Fitting a helical minibinder to an ANTAR domain-containing protein

The site on this ANTAR domain-containing protein from Rhodococcus spelaei poses a problem of mixed chemistry. Its largely helical surface interleaves apolar side chains with arginines and acidic residues, so a binder has to cover the former without stranding the charges of the latter. All structures and binding effects described here were computed, not measured.

Target sequence: MNVFGYTDHGFGEVEEAMLELYTTAATGAIRSARRYRRAVAVIEQLRRALESRAVIDQAEGVIMAARGVDAAGAFVVLVEQSQHQNVKVRELAERIVGEMNSGDGRPLPETTSVSPRLS

Starting binder: SSSSKEARKARNKYMYDMYKKIKKLAEKELKEAEKEGGDDDNEDFIKILKRNIKRLNKVMKKLASQ

The two are predicted to dock like this:
């Protein structure tokens, strides 16, 4: 159950897809190195989508609390800020969540060693 | 007001496009596997890719209908 009021959009189906491929690869049912790599490539894209979803959901929660909008409205705020700042939605979401963890809402440019997406 | 309905449509479109990219990758891998043919590993891989594509289609259909 998601406390932020998400609509049902089949989130469990993506998780099931990832688990099925992962289990097959992990149990050695795919013995060809080429086919294993191909399965892993799909698994990694599914994983990236789930991780992007999770951090976007967290940033939406911050915006929902700050502005009194629902999750879809919070996403629109993310997209508008993303376009205004010329930063990908996921990366903006990561900044918002990182600012919340710092406790004062200020960006902390050195909180990671990752190169931020700067315009 | 465009706030709630347009916001929901924008979020659904973003998620749809993300899953569409993954579906395209899985379809590419399925086509490559079907070209290889004939061994037990490959048959299992093909079945699982087809099921994954079916799941992605289901999610994408729900997103498109909302």
């Amino acid at each position: 159950m998601n406390v932020f009021g998400y609509t049902d959009h089949g989130f469990g189906e993506v998780e099931e897809a990832m688990l099925e491929l992962y289990t097959t690869a992990a149990t050695g049912a795919i013995r060809s190195a080429r086919r294993y790599r191909r399965a892993v490539a799909v698994i990694e894209q599914l994983r990236r989508a789930l991780e992007s979803r999770a951090v976007i959901d967290q940033a939406e929660g911050v915006i929902m609390a700050a502005r009194g909008v629902d999750a879809a409205g919070a996403f629109v705020v993310l997209v508008e800020q993303s376009q205004h700042q010329n930063v990908k939605v996921r990366e903006l979401a990561e900044r918002i969540v990182g600012e919340m963890n710092s406790g004062d809402g200020r960006p902390l440019p050195e909180t990671t060693s990752v190169s931020p997406r700067l315009s | 007001s465009s706030s709630s309905k347009e916001a929901r449509k924008a979020r659904n479109k973003y998620m749809y496009d993300m899953y569409k990219k993954i579906k395209k990758l899985a379809e590419k891998e399925l086509k490559e596997a079907e070209k290889e043919g004939g061994d037990d590993d490959n048959e299992d891989f093909i079945k699982i890719l087809k099921r994954n594509i079916k799941r992605l289609n289901k999610v994408m259909k729900k997103l498109a209908s909302q």

The 66-residue binder laid two helices along this surface. Every mutation below was in the binder, and each mutant was built on and compared with the baseline, the best design up to that point.

1. N52K pushed predicted binding downward. The binder's N52, in the second helix, had rested against target A17 and L21, and the mutant could not be placed with confidence. Lysine probably brought too much length and charge to this apolar patch.

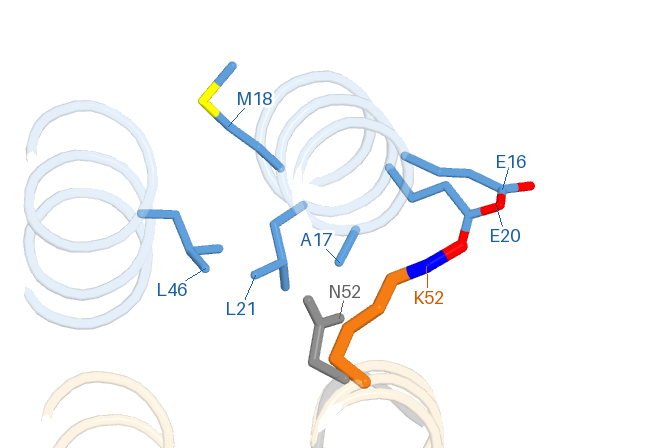
N52K near target A17, E20 and L21, with the old side chain gray, the new one orange and target residues blue. Dashes in these pictures mark polar contacts in a single prediction; the text follows the consensus of the predictions, so the two can differ.

2. Next came I48R/R55N/K58R, which was predicted to bind more weakly than the baseline. In the second helix, I48 had touched target E20, L21 and T24, R55 had formed salt bridges with target E16 and E20, and K58 had paired with target E13. No reliable pose emerged, and the damage could not be assigned to one mutation.

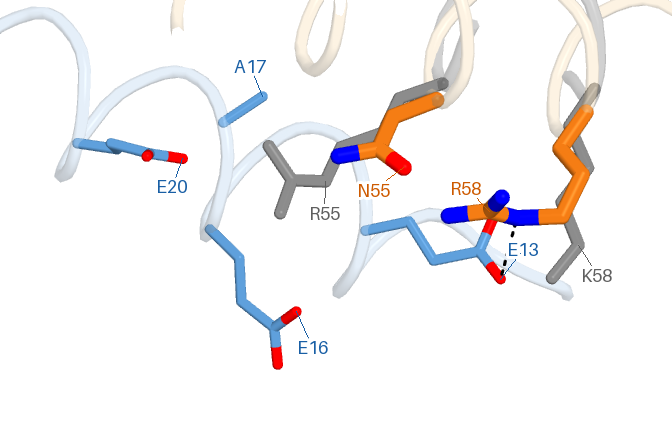
R55N and K58R near target E13, E16, A17 and E20.

3. The Y14R/D39E change seemed to hurt in the model. The binder's Y14, in the first helix, had covered target I56 and F75, while D39 in the loop had paired with target R35. The mutant's placement was uncertain, but exchanging a ring for a charge against apolar residues looked more disruptive than lengthening an acid.

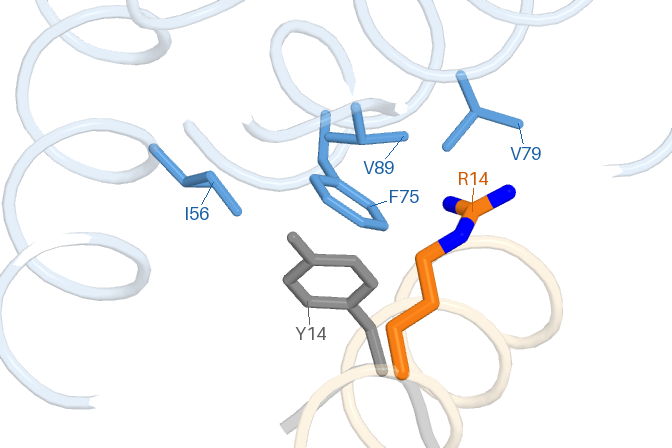
Y14R near target I56, F75, V79 and V89.

4. The binder bearing N52I was predicted to engage the target more tightly and became the baseline. Isoleucine met the same target residues as asparagine, A17 and L21, presumably without the cost of burying an amide. Together with the lysine result, this suggested an apolar preference at position 52.

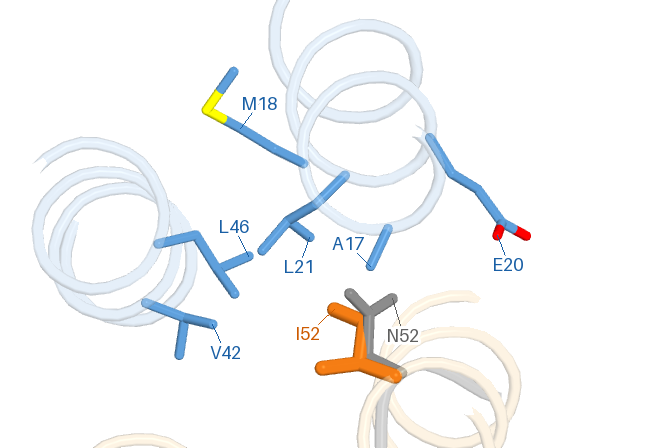
N52I near target A17, L21, V42 and L46.

5. I48N/L63Y lowered the computed affinity. N48 stayed against target E20 and L21 and hydrogen-bonded to target T24, while Y63 only grazed target R53, replacing a leucine that by now had no stable partner. The hydrogen bond may have been poor compensation for putting a polar group beside the target's leucine.

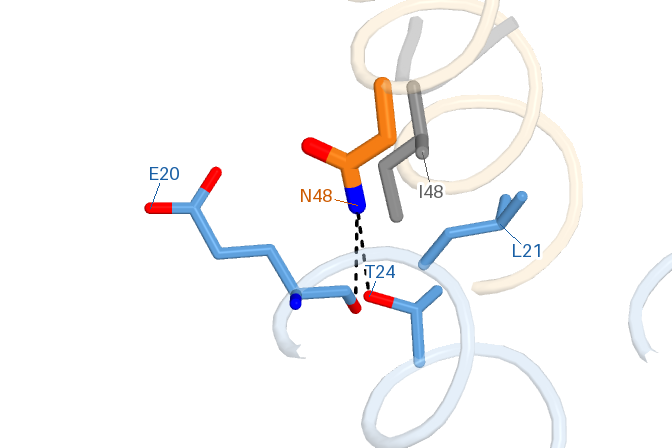
I48N near target E20, L21 and T24.

6. With M15F/R51Y, the binder was predicted to bind more strongly, and both mutations were carried forward. In the first helix, F15 kept methionine's contact with target R53 and added target I56. In the second, Y51 gave up arginine's salt bridge to target E20 and found no lasting partner. The ring at 15 was the likelier source of the gain, although it was not tested alone.

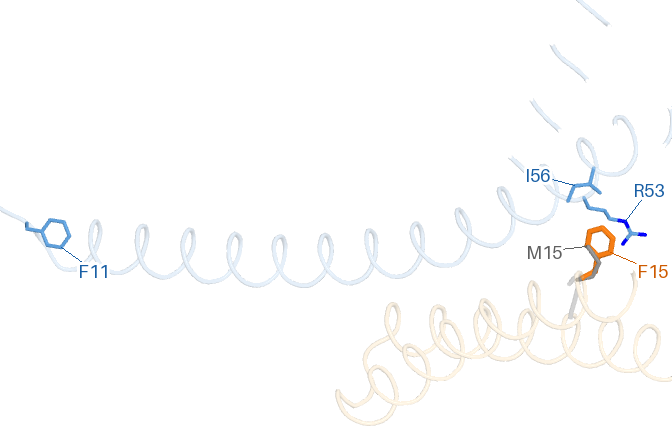
M15F near target F11, R53 and I56.

7. E29K/N42L appeared to hurt predicted binding badly. The binder's E29, in the first helix, had formed a salt bridge with target R38, whereas K29 lay against target V42. In the second helix, L42 touched target R38 but lost asparagine's hydrogen bond to target R35. Both mutations thus removed a polar partner for the target's arginines, a plausible reason for the fall.

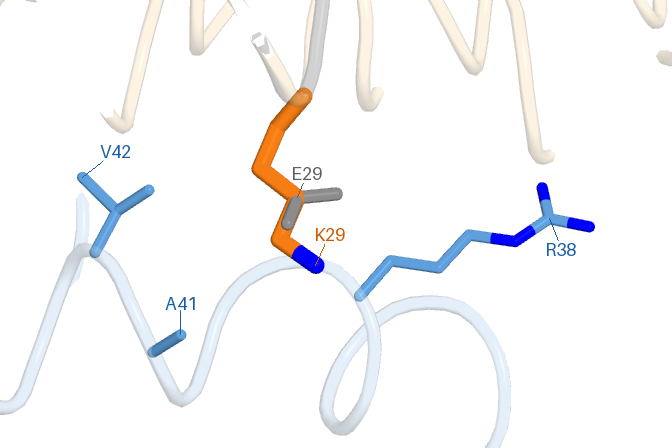
E29K near target R38, A41 and V42, with the old binder laid onto the new pose.

8. The mutant carrying A26M/F45L was expected to hold the target less tightly than the baseline. M26 reached target V42, which alanine had not, but the binder's L25 lost that same contact. In the second helix, L45 kept target R38 and A39 while losing phenylalanine's contact with target R35. The mutant seemed to have traded contacts more than added them.

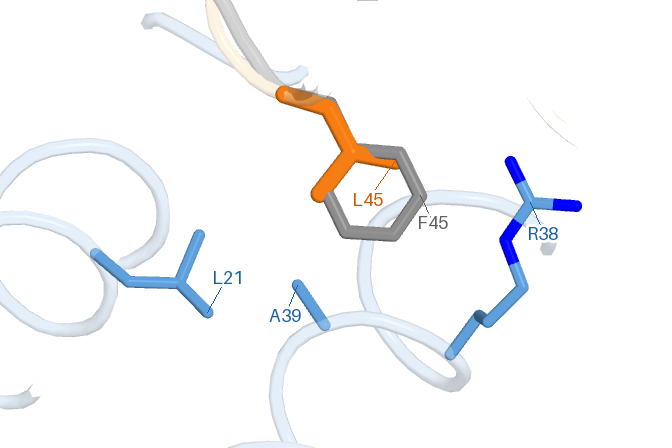
F45L near target L21, R38 and A39, with the old binder laid onto the new pose.

9. R55L moved predicted binding down. The binder's R55 no longer had a persistent target contact in this baseline, and leucine made none either, so the contacts did not explain the result.

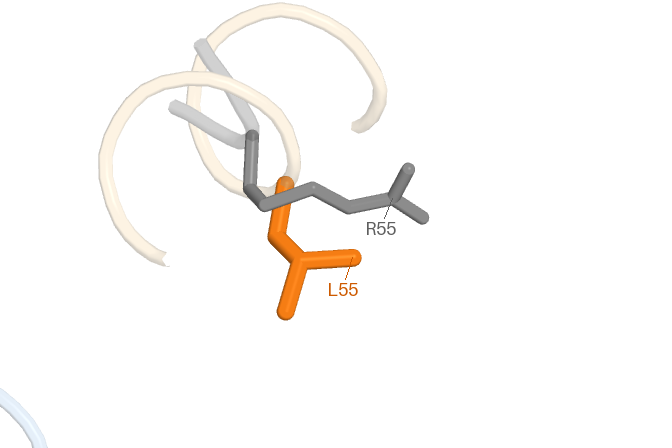
R55L, with no target residue close enough to be drawn.

10. R11N/Y14F gave a binder predicted to bind far more weakly. In the first helix, R11 had formed salt bridges with target D57 and E60, despite lying near the like charge of target R53. N11 offered neutral hydrogen bonds to target H9 and E60 instead. Since F14 preserved tyrosine's contacts with target I56, F75 and V89, the lost salt bridges were the likelier cause.

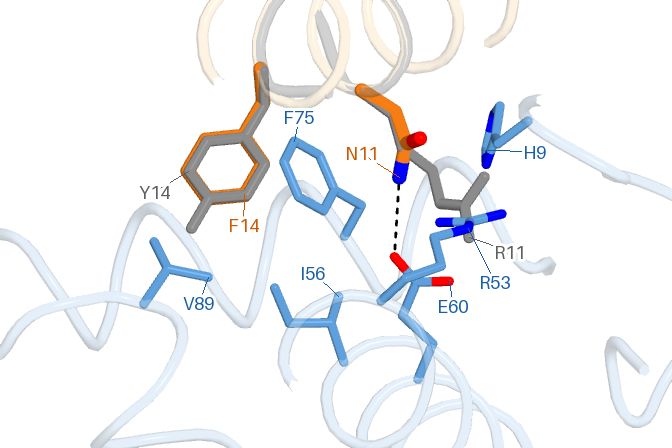
R11N and Y14F near target H9, I56, E60 and F75, with the old binder laid onto the new pose.

11. The E29L/F45L change looked harmful in the prediction. L29 exchanged the salt bridge to target R38 for contacts with target V42, Q45 and L46, while L45 left target R35, R38 and A39 for L21 and V42. The new apolar contacts apparently did not make up for leaving the arginines.

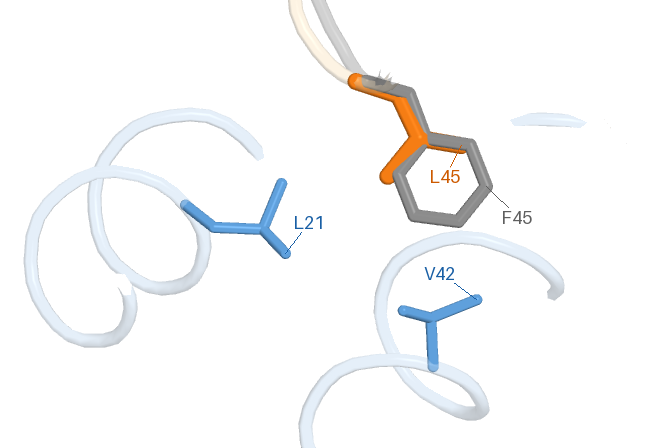
F45L near target L21 and V42, with the old binder laid onto the new pose.

12. The binder bearing R8Q/F15T/E29R was modelled as engaging the target much less tightly. Position 8 only skimmed target A72 before and after. T15 hydrogen-bonded to target R53 but no longer covered target I56. R29 touched target V42 and hydrogen-bonded to target Q45, at the expense of the salt bridge to target R38. Either the lost ring or the reversed charge could have been responsible.

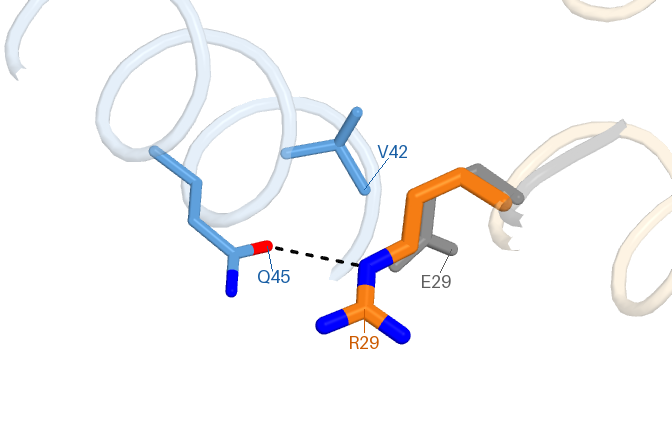
E29R near target V42 and Q45, with the old binder laid onto the new pose.

13. Y14L/F45L pushed the computed affinity downward. L14 retained target F75 but not I56 or V89, suggesting that it was too small for this patch. L45 settled against target I30 and R35, and the binder's N42 lost its hydrogen bond to that arginine. Leucine at 45 had found different partners in each mutant, perhaps a sign of a loose fit.

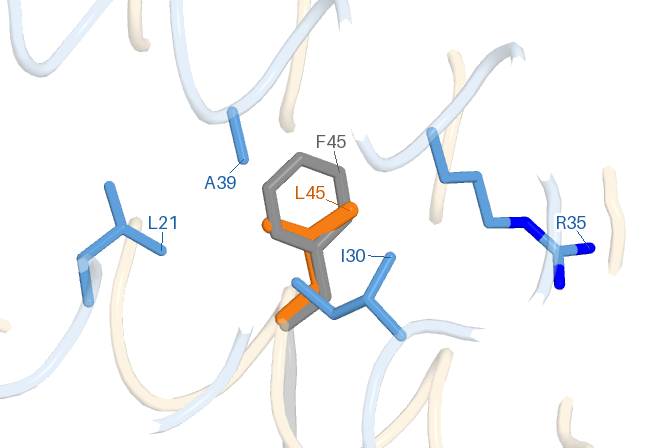
F45L near target L21, I30, R35 and A39, with the old binder laid onto the new pose.

14. For Y14A/Y19L, the prediction was much weaker binding than the baseline. A14 scarcely reached target F75 and left I56 and V89 behind. L19, also in the first helix, met target V14, where tyrosine had only brushed target A49 and R53. The pattern again pointed to a need for a large ring at 14.

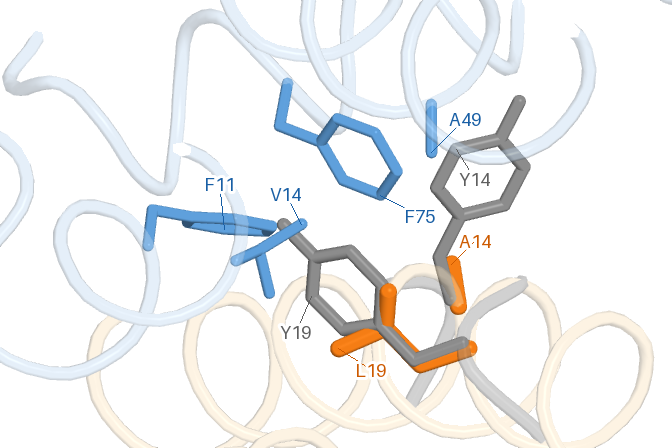
Y14A and Y19L near target F11, V14, A49 and F75, with the old binder laid onto the new pose.

15. The L25I/E36L/N42E change seemed to hurt modelled binding. I25 kept target Q45 but lost V42. At the end of the first helix, L36 gave up glutamate's salt bridges to target R35 and R38. E42 formed its own salt bridge with target R35, evidently not enough to offset the other changes.

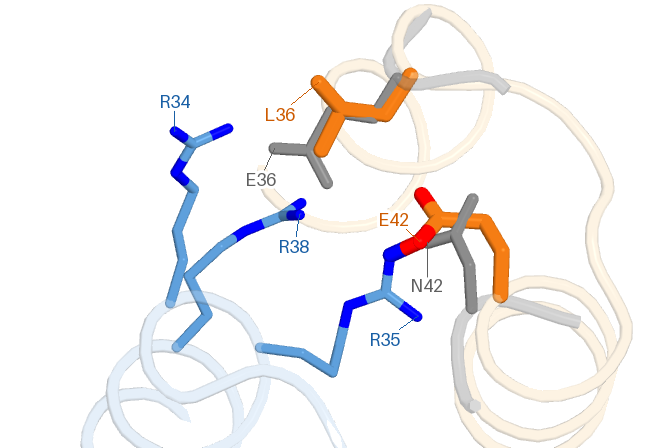
E36L and N42E near target R34, R35 and R38.

16. The mutant carrying K21E/E36D/F45I was predicted to engage the target more tightly and became the baseline. Position 21, in the first helix, had no stable target contact either way. D36 paired with target R35 alone, and I45 kept target R35 and A39 but let go of R38. The pose shifted, and the binder's E29 and D39 lost their salt bridges, while its Y51 and R55 now reached target E13 and G10, respectively. Better overall seating may have outweighed the losses, but no single mutation could be credited.

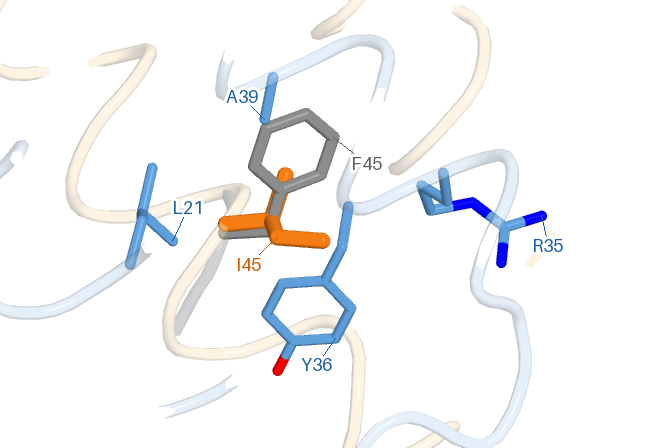
F45I near target L21, R35, Y36 and A39, with the old binder laid onto the new pose.

17. E32F/Y51R/Q66N sent predicted binding sharply down. F32 added a contact with target R38, and the terminal residue 66 stayed clear of the target. The binder's Y51 had lain against and hydrogen-bonded to target E13, whereas R51 found no partner despite its complementary charge. Tyrosine may have mattered more in the shifted pose than when it was introduced.

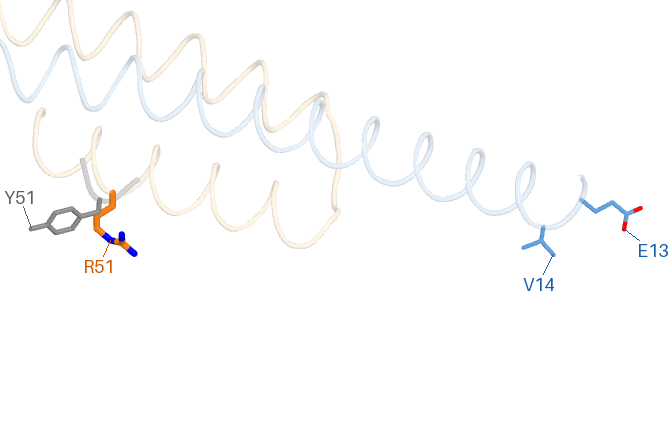
Y51R near target E13 and V14.

18. With I48A/Y51R/R55L, the binder was expected to bind far more weakly. I48 had touched target L21, Y51 had held target E13, and R55 had rested on target F11 while hydrogen-bonding to the backbone of target G10. None of the replacements kept a stable contact, which probably loosened much of the second helix.

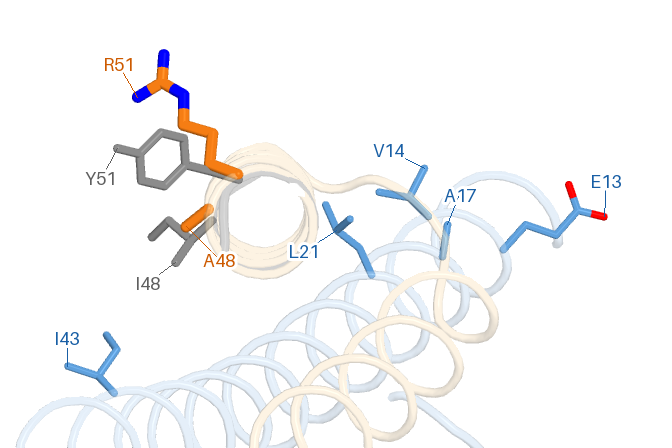
I48A and Y51R near target E13, V14, A17 and L21.

19. The R8V/F15T/D44T change appeared strongly detrimental in the model. V8 remained marginal at target A72, and T44, in the second helix, gained a contact with target T24. T15 again hydrogen-bonded to target R53 and lost I56. Both F15T mutants had fared badly, implicating the missing ring without isolating it.

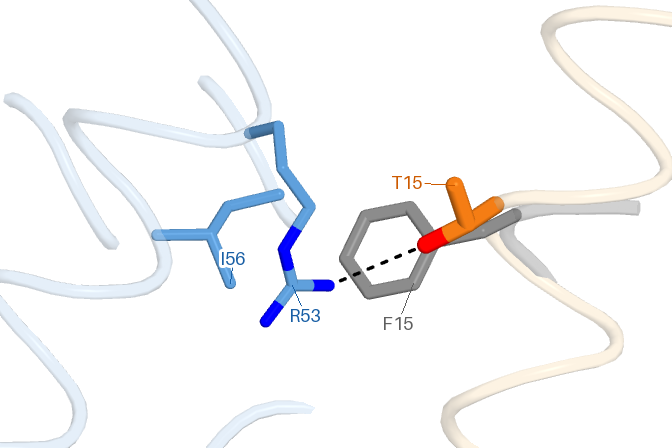
F15T near target R53 and I56.

The best design overall was mutant 16, which carried M15F/K21E/E36D/F45I/R51Y/N52I relative to the start. It was predicted to bind far better than the starting binder, and its interface was modelled with confidence.

Final binder: SSSSKEARKARNKYFYDMYKEIKKLAEKELKEAEKDGGDDDNEDIIKILKYIIKRLNKVMKKLASQ

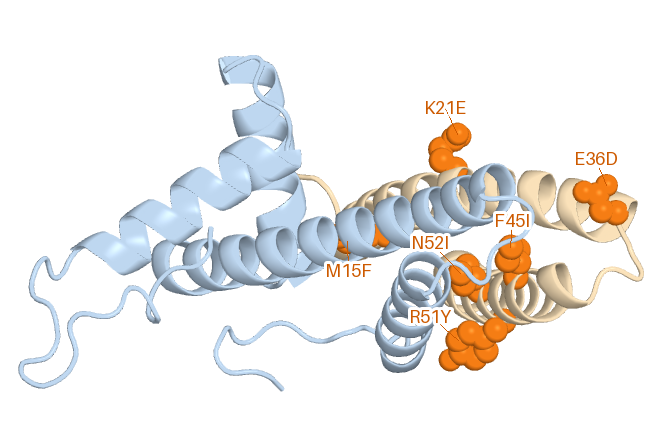
The whole final complex, with the target pale blue, the binder pale orange and the side chains that differ from the start as orange spheres.

On the binder's first helix, the predictions favored arginine at 11 for target D57 and E60, and aromatic rings at 14 and 15 over target I56, F75, V89 and R53. Near the turn, they favored an acid at 36 and a hydrogen-bonding asparagine at 42, both facing target R35. Glutamate remained at 29, beside target R38, although its salt bridge proved dispensable in the final pose.

On the second helix, they favored isoleucine at 45, 48 and 52, which finally lay against target A39, L21 and the I43/L46 pair, respectively. Tyrosine at 51 served target E13, and arginine at 55 joined the binder's L56 and V59 around target F11. The predictions argued against shrinking the rings at 14 and 15, putting positive charge at 29 or 52, using leucine at 45 or 55, and trading apolar contact for a lone hydrogen bond. Only positions 52 and 55 were tested singly, so the other preferences remained inferences from combined mutations.